# Designing a minibinder for a bacterial ribonuclease HI family protein

The target is a bacterial ribonuclease HI family protein: MRVLKIYLDGASSGNPGEAGYGFLIKDEKDNILAGKSGYIGRTTCNVAEYTALILALQEARKFNPDLVEIYTDSQLIVEQISGRYKVNSRSLKALHQKALSLLSDFTSFTVKRIPRSQNKEADKLATSAIKGHRKKVKGEVRDDPHKRR

The starting binder: SNETPKEREIRERKMRAERKLKKIHRRVKKAEDEDLKFRLVKLIMVFNDIMHENDLKKLAKLEKKFKRVLKKLRKAVRKVEKAKGIKGEPDD

Computed backbone of the complex, before any changes:
Amino acid sequence: MRVLKIYLDGASSGNPGEAGYGFLIKDEKDNILAGKSGYIGRTTCNVAEYTALILALQEARKFNPDLVEIYTDSQLIVEQISGRYKVNSRSLKALHQKALSLLSDFTSFTVKRIPRSQNKEADKLATSAIKGHRKKVKGEVRDDPHKRR
Amino acid sequence: SNETPKEREIRERKMRAERKLKKIHRRVKKAEDEDLKFRLVKLIMVFNDIMHENDLKKLAKLEKKFKRVLKKLRKAVRKVEKAKGIKGEPDD
């Protein structure tokens, strides 16, 4: 029986704002099997959270797990995936449907909320992706030859 | 290590639920229908509750729910298979 533990987070600098995602996939012994982060663009925190979930599930599929344990600090994701909360936003509805489709590929999964203090690795990945994008944009403007006096 | 007769019974019942889930999971995947995927997720969530339950009375209640959800899903799968011309499989 192969069990994967997924820790994921989405971050945004506003609602909407510059957003990033981050996730880690670990085995039962907490060895890191995969990890990824990236800049999303300008969007809401909830969209960033769903983006992190979708991308993490796509990566986890590659391991053909028997059970996927998903950990997030987003109460919204946990409740919407469980069916306890309605999905009213058009943008979130599409992401929710995509997440359910990906989850249907696994024999078993759990989605649990954890405190932010227990999700610091995923949070750092998401926020670092935003910071990395800002540095890249700054560097491109600084190298503009038309900035001379 | 030696499991008790109660522990063996629980494990065997969980294995039977898993076998049924894996079979319907394959049929849903082959059918490529989004509504069936949503219904499958509901069954998976009940299955997860079964896997974490060790009280015989509570397990029996969850198994009854699993059977009911599975029966509805099997019916929906057969309908989609007929509509798409996919060769059906026996439920077991």

All structures and outcomes here are computed predictions, and none has been checked by experiment.

1. The starting binder has no reliable placement on the target, so its contacts are unknown. What do E34F, V41A and N48K do in its second helix? Prediction: The design is predicted to bind more weakly. Its placement is also uncertain, leaving no contacts to explain why.

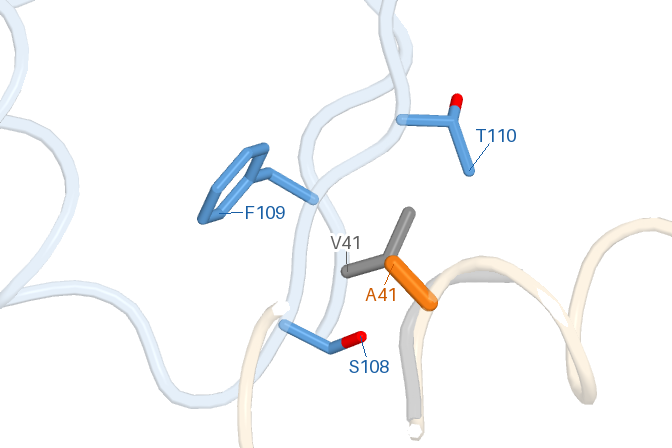
V41A near target S108, F109 and T110, with the old binder laid onto the new pose, the old side chain gray, the new one orange and target residues blue. The close-ups each come from a single predicted structure, whose polar contacts are dashed; the text goes by what most predictions agree on, which may be fewer bonds.

2. What about V41M, M45I and F47M, which exchange hydrophobic side chains on the same helix? Prediction: These replacements are predicted to destabilize the complex. No clear binding mode emerges to suggest a cause.

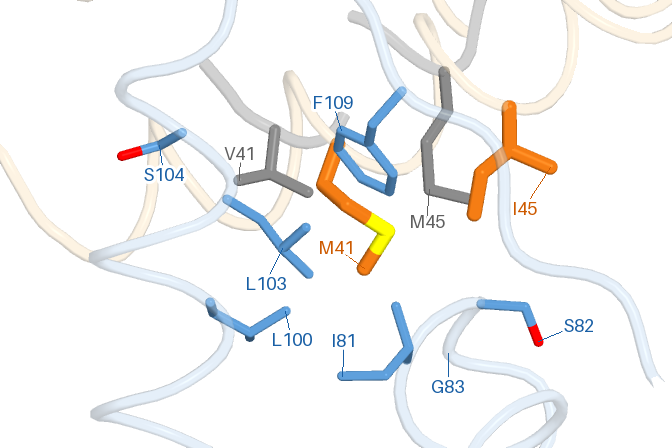
V41M and M45I near target S82, L100 and F109.

3. How does the starting binder respond to E34A, F38Y and H52M, also in helix 2? Prediction: Weaker binding is predicted, again without a trustworthy interface to interpret.

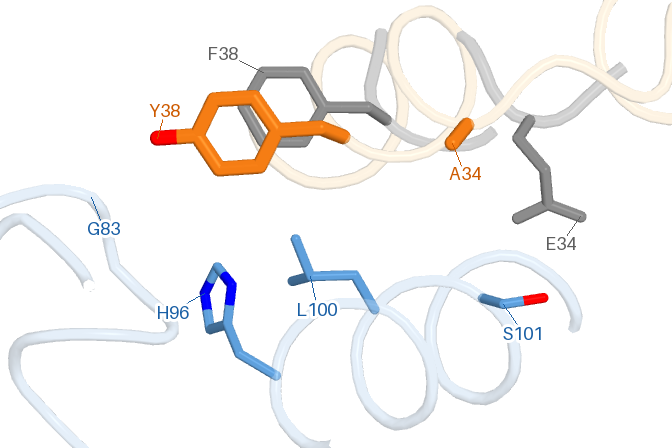
F38Y and E34A near target H96, L100 and S101.

4. What if helix 2 takes E34G, L40I and I44L? Prediction: This design is predicted to bind more weakly. Its contacts are unresolved, and the starting binder remains the running best.

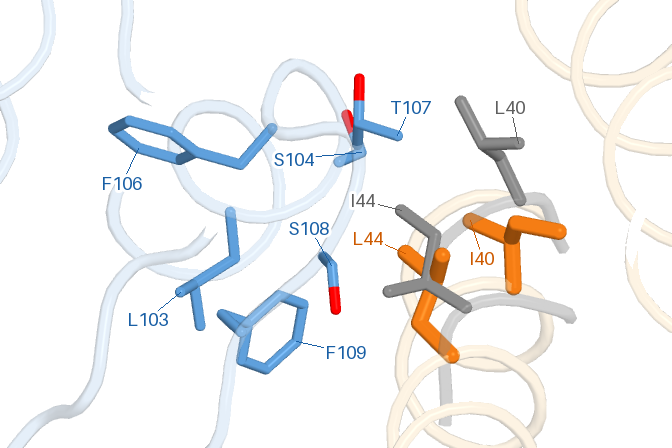
I44L and L40I near target S104, F106 and F109.

5. What happens with E18Y in helix 1, plus F38L and M45L in helix 2? Prediction: The design is predicted to bind more tightly and becomes the running best. It now has a defined position, with binder L38 against target L100 and binder L45 against target S82 and F109. Binder Y18 makes no consistent contact. The leucines may fit these largely hydrophobic spots better, though no replacement is tried alone.

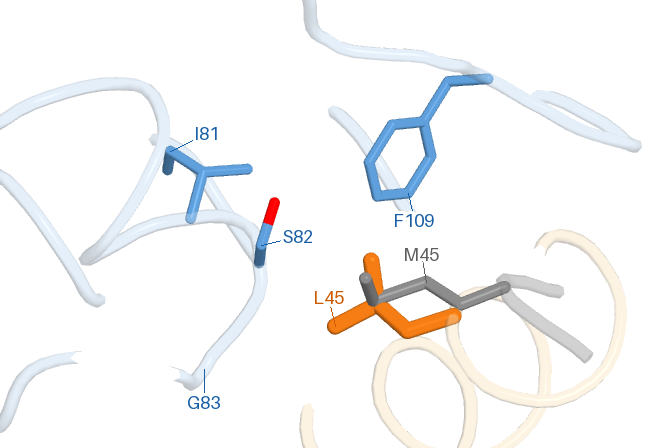
M45L near target S82 and F109.

6. Binder K29, in helix 1, has no regular partner, while L38 touches target L100. What do K29N and L38F do? Prediction: They are predicted to destabilize the complex greatly. The binder's placement becomes uncertain again. Phenylalanine may be too bulky at 38, but K29N could also contribute.

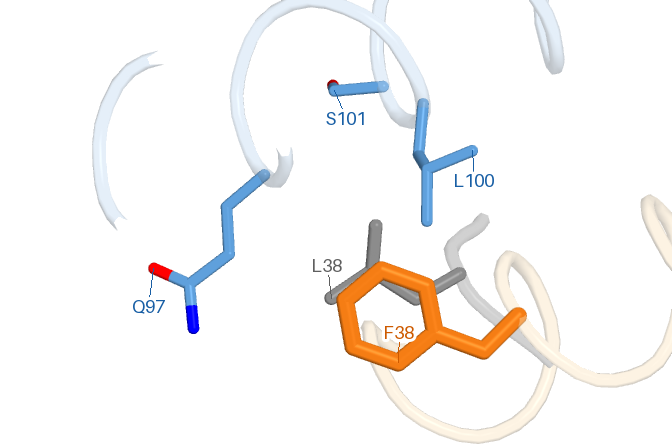
L38F near target Q97, L100 and S101.

7. Binder I44 rests against target S108 and F109, and binder L45 against S82 and F109. How do I44V and L45R fare, together with K29P at a position making no steady contact? Prediction: Binding is predicted to weaken. V44 keeps the same partners, R45 hydrogen-bonds to the backbone of target I81 and S82, and binder Y18 reaches target M1. The cost of partly burying arginine, or of putting proline in a helix, may outweigh these additions.

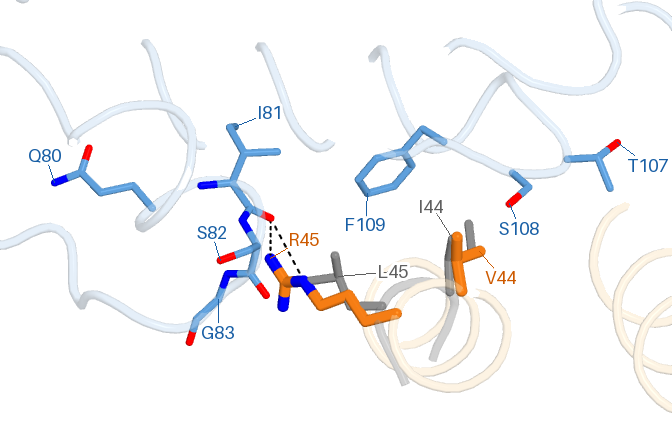
L45R and I44V near target I81, S82, S108 and F109.

8. Binder K22, in helix 1, grazes target T107, and binder I44 still meets S108 and F109. What follows from K22R and I44L? Prediction: The pair is predicted to destabilize the complex. R22 remains a glancing contact, L44 trades target S108 for T107, and binder N48 loses hydrogen bonds to target S108 and the F109 backbone. Leucine's different branching may nudge the helix out of position.

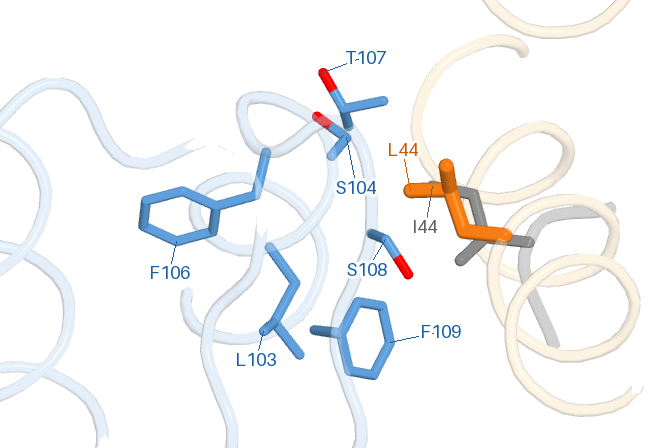
I44L near target T107, S108 and F109.

9. What does I44K alone do at that same contact with target S108 and F109? Prediction: The design is predicted to bind much more tightly and is the new running best. K44 lies against target F109 and hydrogen-bonds to the backbone of S104 and F106. Lysine probably suits this spot because its carbon chain covers the ring while its charged tip reaches carbonyl oxygens at the end of a target helix. Binder Y18 gains contacts with target M1 and S108, and binder L21 with S108, although binder H25 and E34 lose hydrogen bonds.

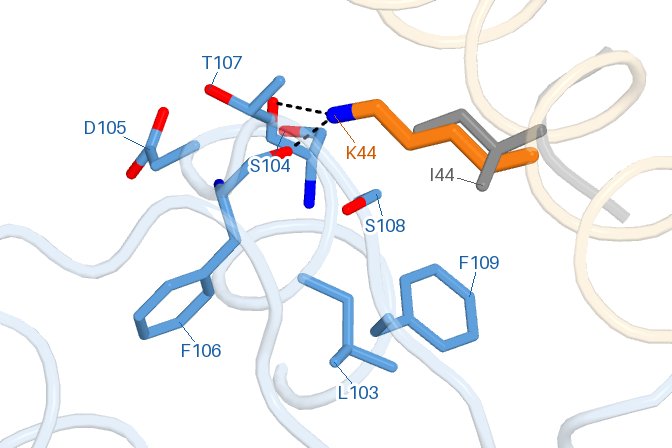
I44K near target S104, F106 and F109.

10. Binder Y18 now touches target M1, T107 and S108, binder F47 meets S108, and K44 holds the target backbone. What comes of Y18D, K44R and F47Y? Prediction: Much weaker binding is predicted. No dependable arrangement remains, so the effects of the three replacements cannot be separated.

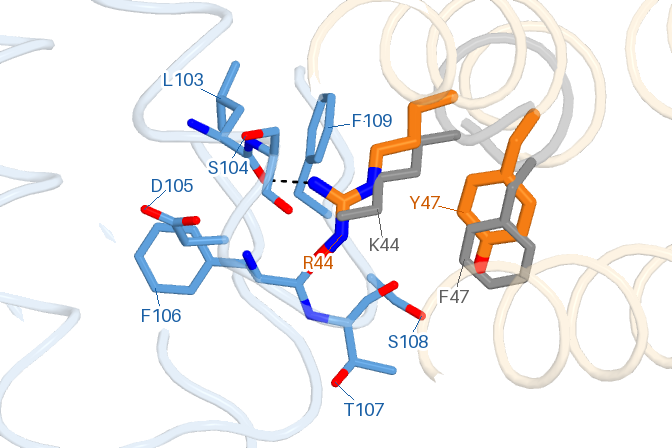
K44R and F47Y near target S104, F106 and S108.

11. Binder M51, in helix 2, sits against target T110, and binder Y18 covers M1, T107 and S108. How do Y18R and M51E affect binding? Prediction: They are predicted to destabilize the complex severely. The binder can no longer be placed reliably, perhaps because charges suit these packing sites poorly.

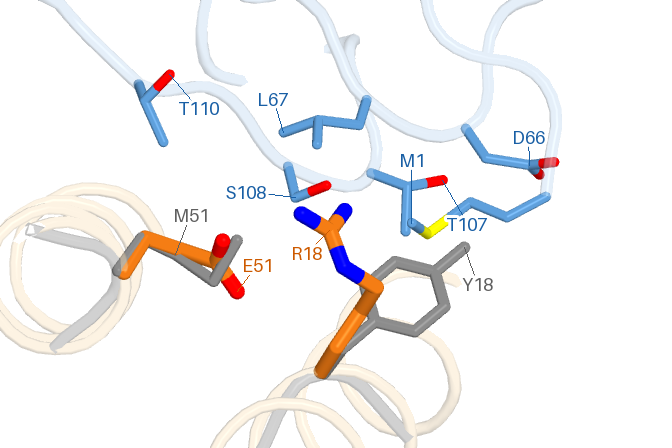
Y18R and M51E near target M1, S108 and T110, with the variant laid onto the earlier design's pose.

12. Binder L40 has no lasting target contact, while H52 leans on target T110 and K112. What do L40A and H52N bring? Prediction: The design is predicted to bind far more tightly, and both replacements join the running best. A40 stays out of contact, while N52 hydrogen-bonds to the backbone of target V111. A compact amide plausibly suits this strand, though an indirect effect of L40A is possible.

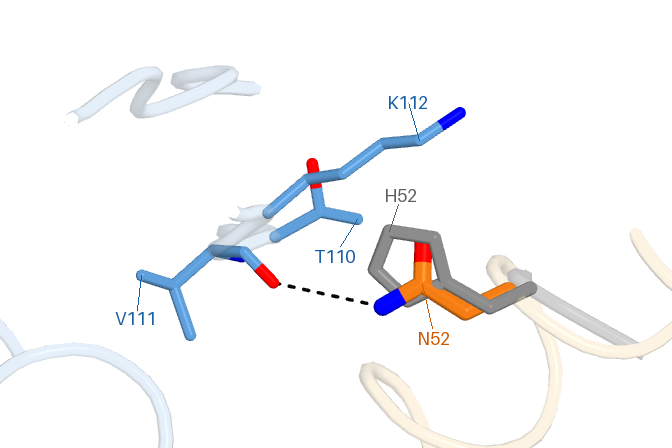
H52N near target T110, V111 and K112.

13. Binder D49, in helix 2, forms a salt bridge with target R84, while binder Y18 and K44 keep their earlier partners. What is the effect of Y18F, K44Q and D49N? Prediction: The design is predicted to bind much more weakly. F18 trades target T107 for D66, Q44 bonds to the backbone of target L103 and F106, and N49 only brushes R84. Binder H25 and K29 gain hydrogen bonds to the target backbone, but losing the charges at 44 and 49 may matter more.

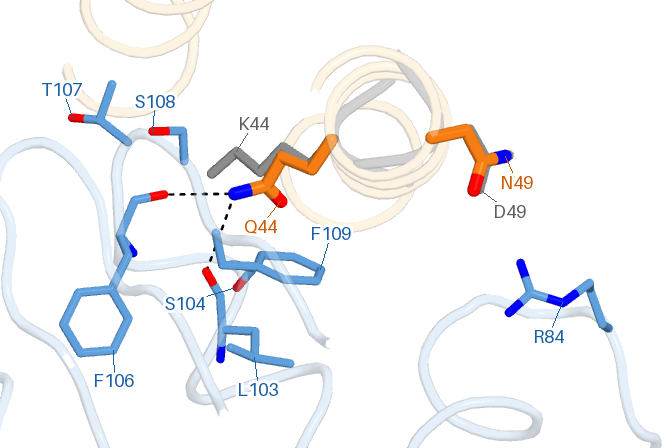
K44Q and D49N near target R84, L103 and F106.

14. What does Y18N alone do where the binder's tyrosine spans target M1, T107 and S108? Prediction: It is predicted to destabilize the complex strongly. N18 hydrogen-bonds to target S108 but loses the ring's packing, suggesting that broad surface coverage is worth more here than a small polar contact.

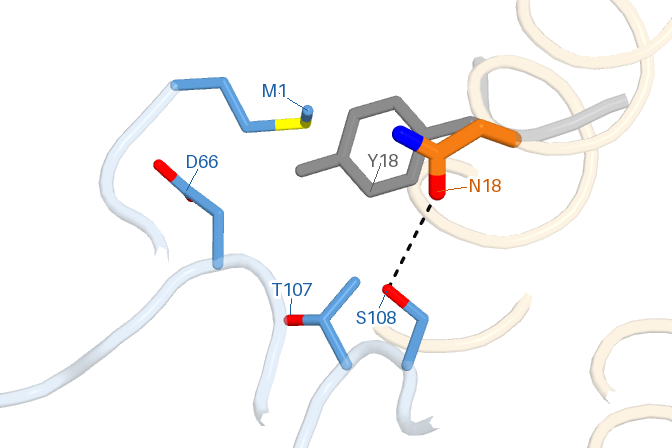
Y18N near target M1, T107 and S108.

15. Binder K44 bonds to the backbone of target S104 and F106. Binder N48 touches target T110 and hydrogen-bonds to S82 and the V111 backbone. What happens with K44H and N48Q? Prediction: Far weaker binding is predicted. The binding mode becomes unclear. Histidine may lack lysine's reach and steady charge, or glutamine may be too long.

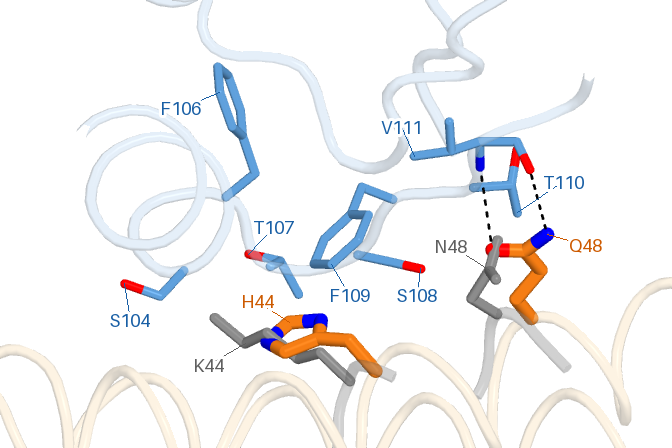
K44H and N48Q near target S104, F106 and V111.

16. Binder K29 lacks a consistent partner, L45 touches target S82 and F109, and N48 meets target S82, T110 and V111. How do K29Q, L45A and N48S fare? Prediction: They are predicted to stabilize the complex and enter the running best. Q29 hydrogen-bonds to target D105, A45 retains target S82, and S48 nestles against target F109 and T110 while keeping the V111 backbone bond. Binder L38, V41 and N52 pick up contacts with target L100, F109 and K112, respectively. Smaller side chains may let helix 2 settle closer, though Q29 could share the credit.

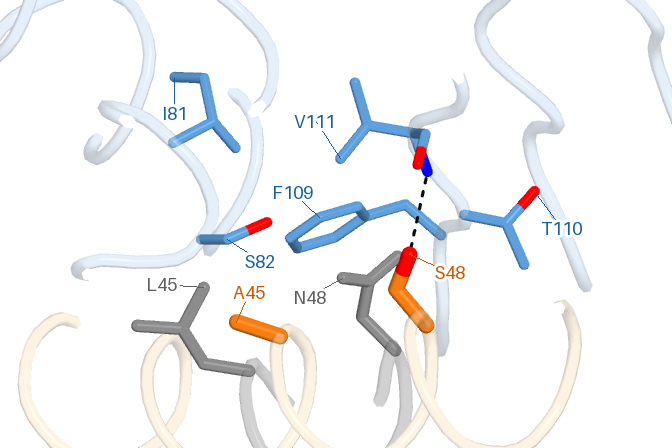
N48S and L45A near target S82, F109 and V111.

Design 16 is the overall best, predicted to bind much more tightly than the start. It carries E18Y, K29Q, F38L, L40A, I44K, M45A, N48S and H52N.

Its sequence: SNETPKEREIRERKMRAYRKLKKIHRRVQKAEDEDLKLRAVKLKAVFSDIMNENDLKKLAKLEKKFKRVLKKLRKAVRKVEKAKGIKGEPDD

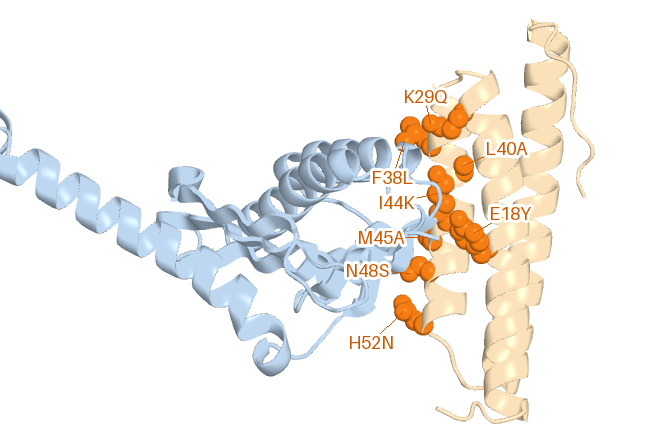
The final complex, with the target pale blue, the binder pale orange and side chains that differ from the start as orange spheres.

For this target, the predictions favor a binder that combines packing with hydrogen bonds to exposed backbone. Single replacements give the clearest evidence: lysine at binder position 44, crossing target F109 to the S104 and F106 backbone, and tyrosine at binder position 18, covering target M1, T107 and S108.

Combined replacements more tentatively favor leucine at 38 against target L100, alanine or leucine at 45 beside target S82, and short polar residues at 48 and 52 for the target's V111 backbone. They also support aspartate at 49 facing target R84, methionine at 51 on target T110 and glutamine at 29 near target D105. The predictions argue against small or charged residues at 18, aromatic rings at 38, arginine at 45 and giving up the binder's K44 or D49, though most of those changes are seen only alongside others.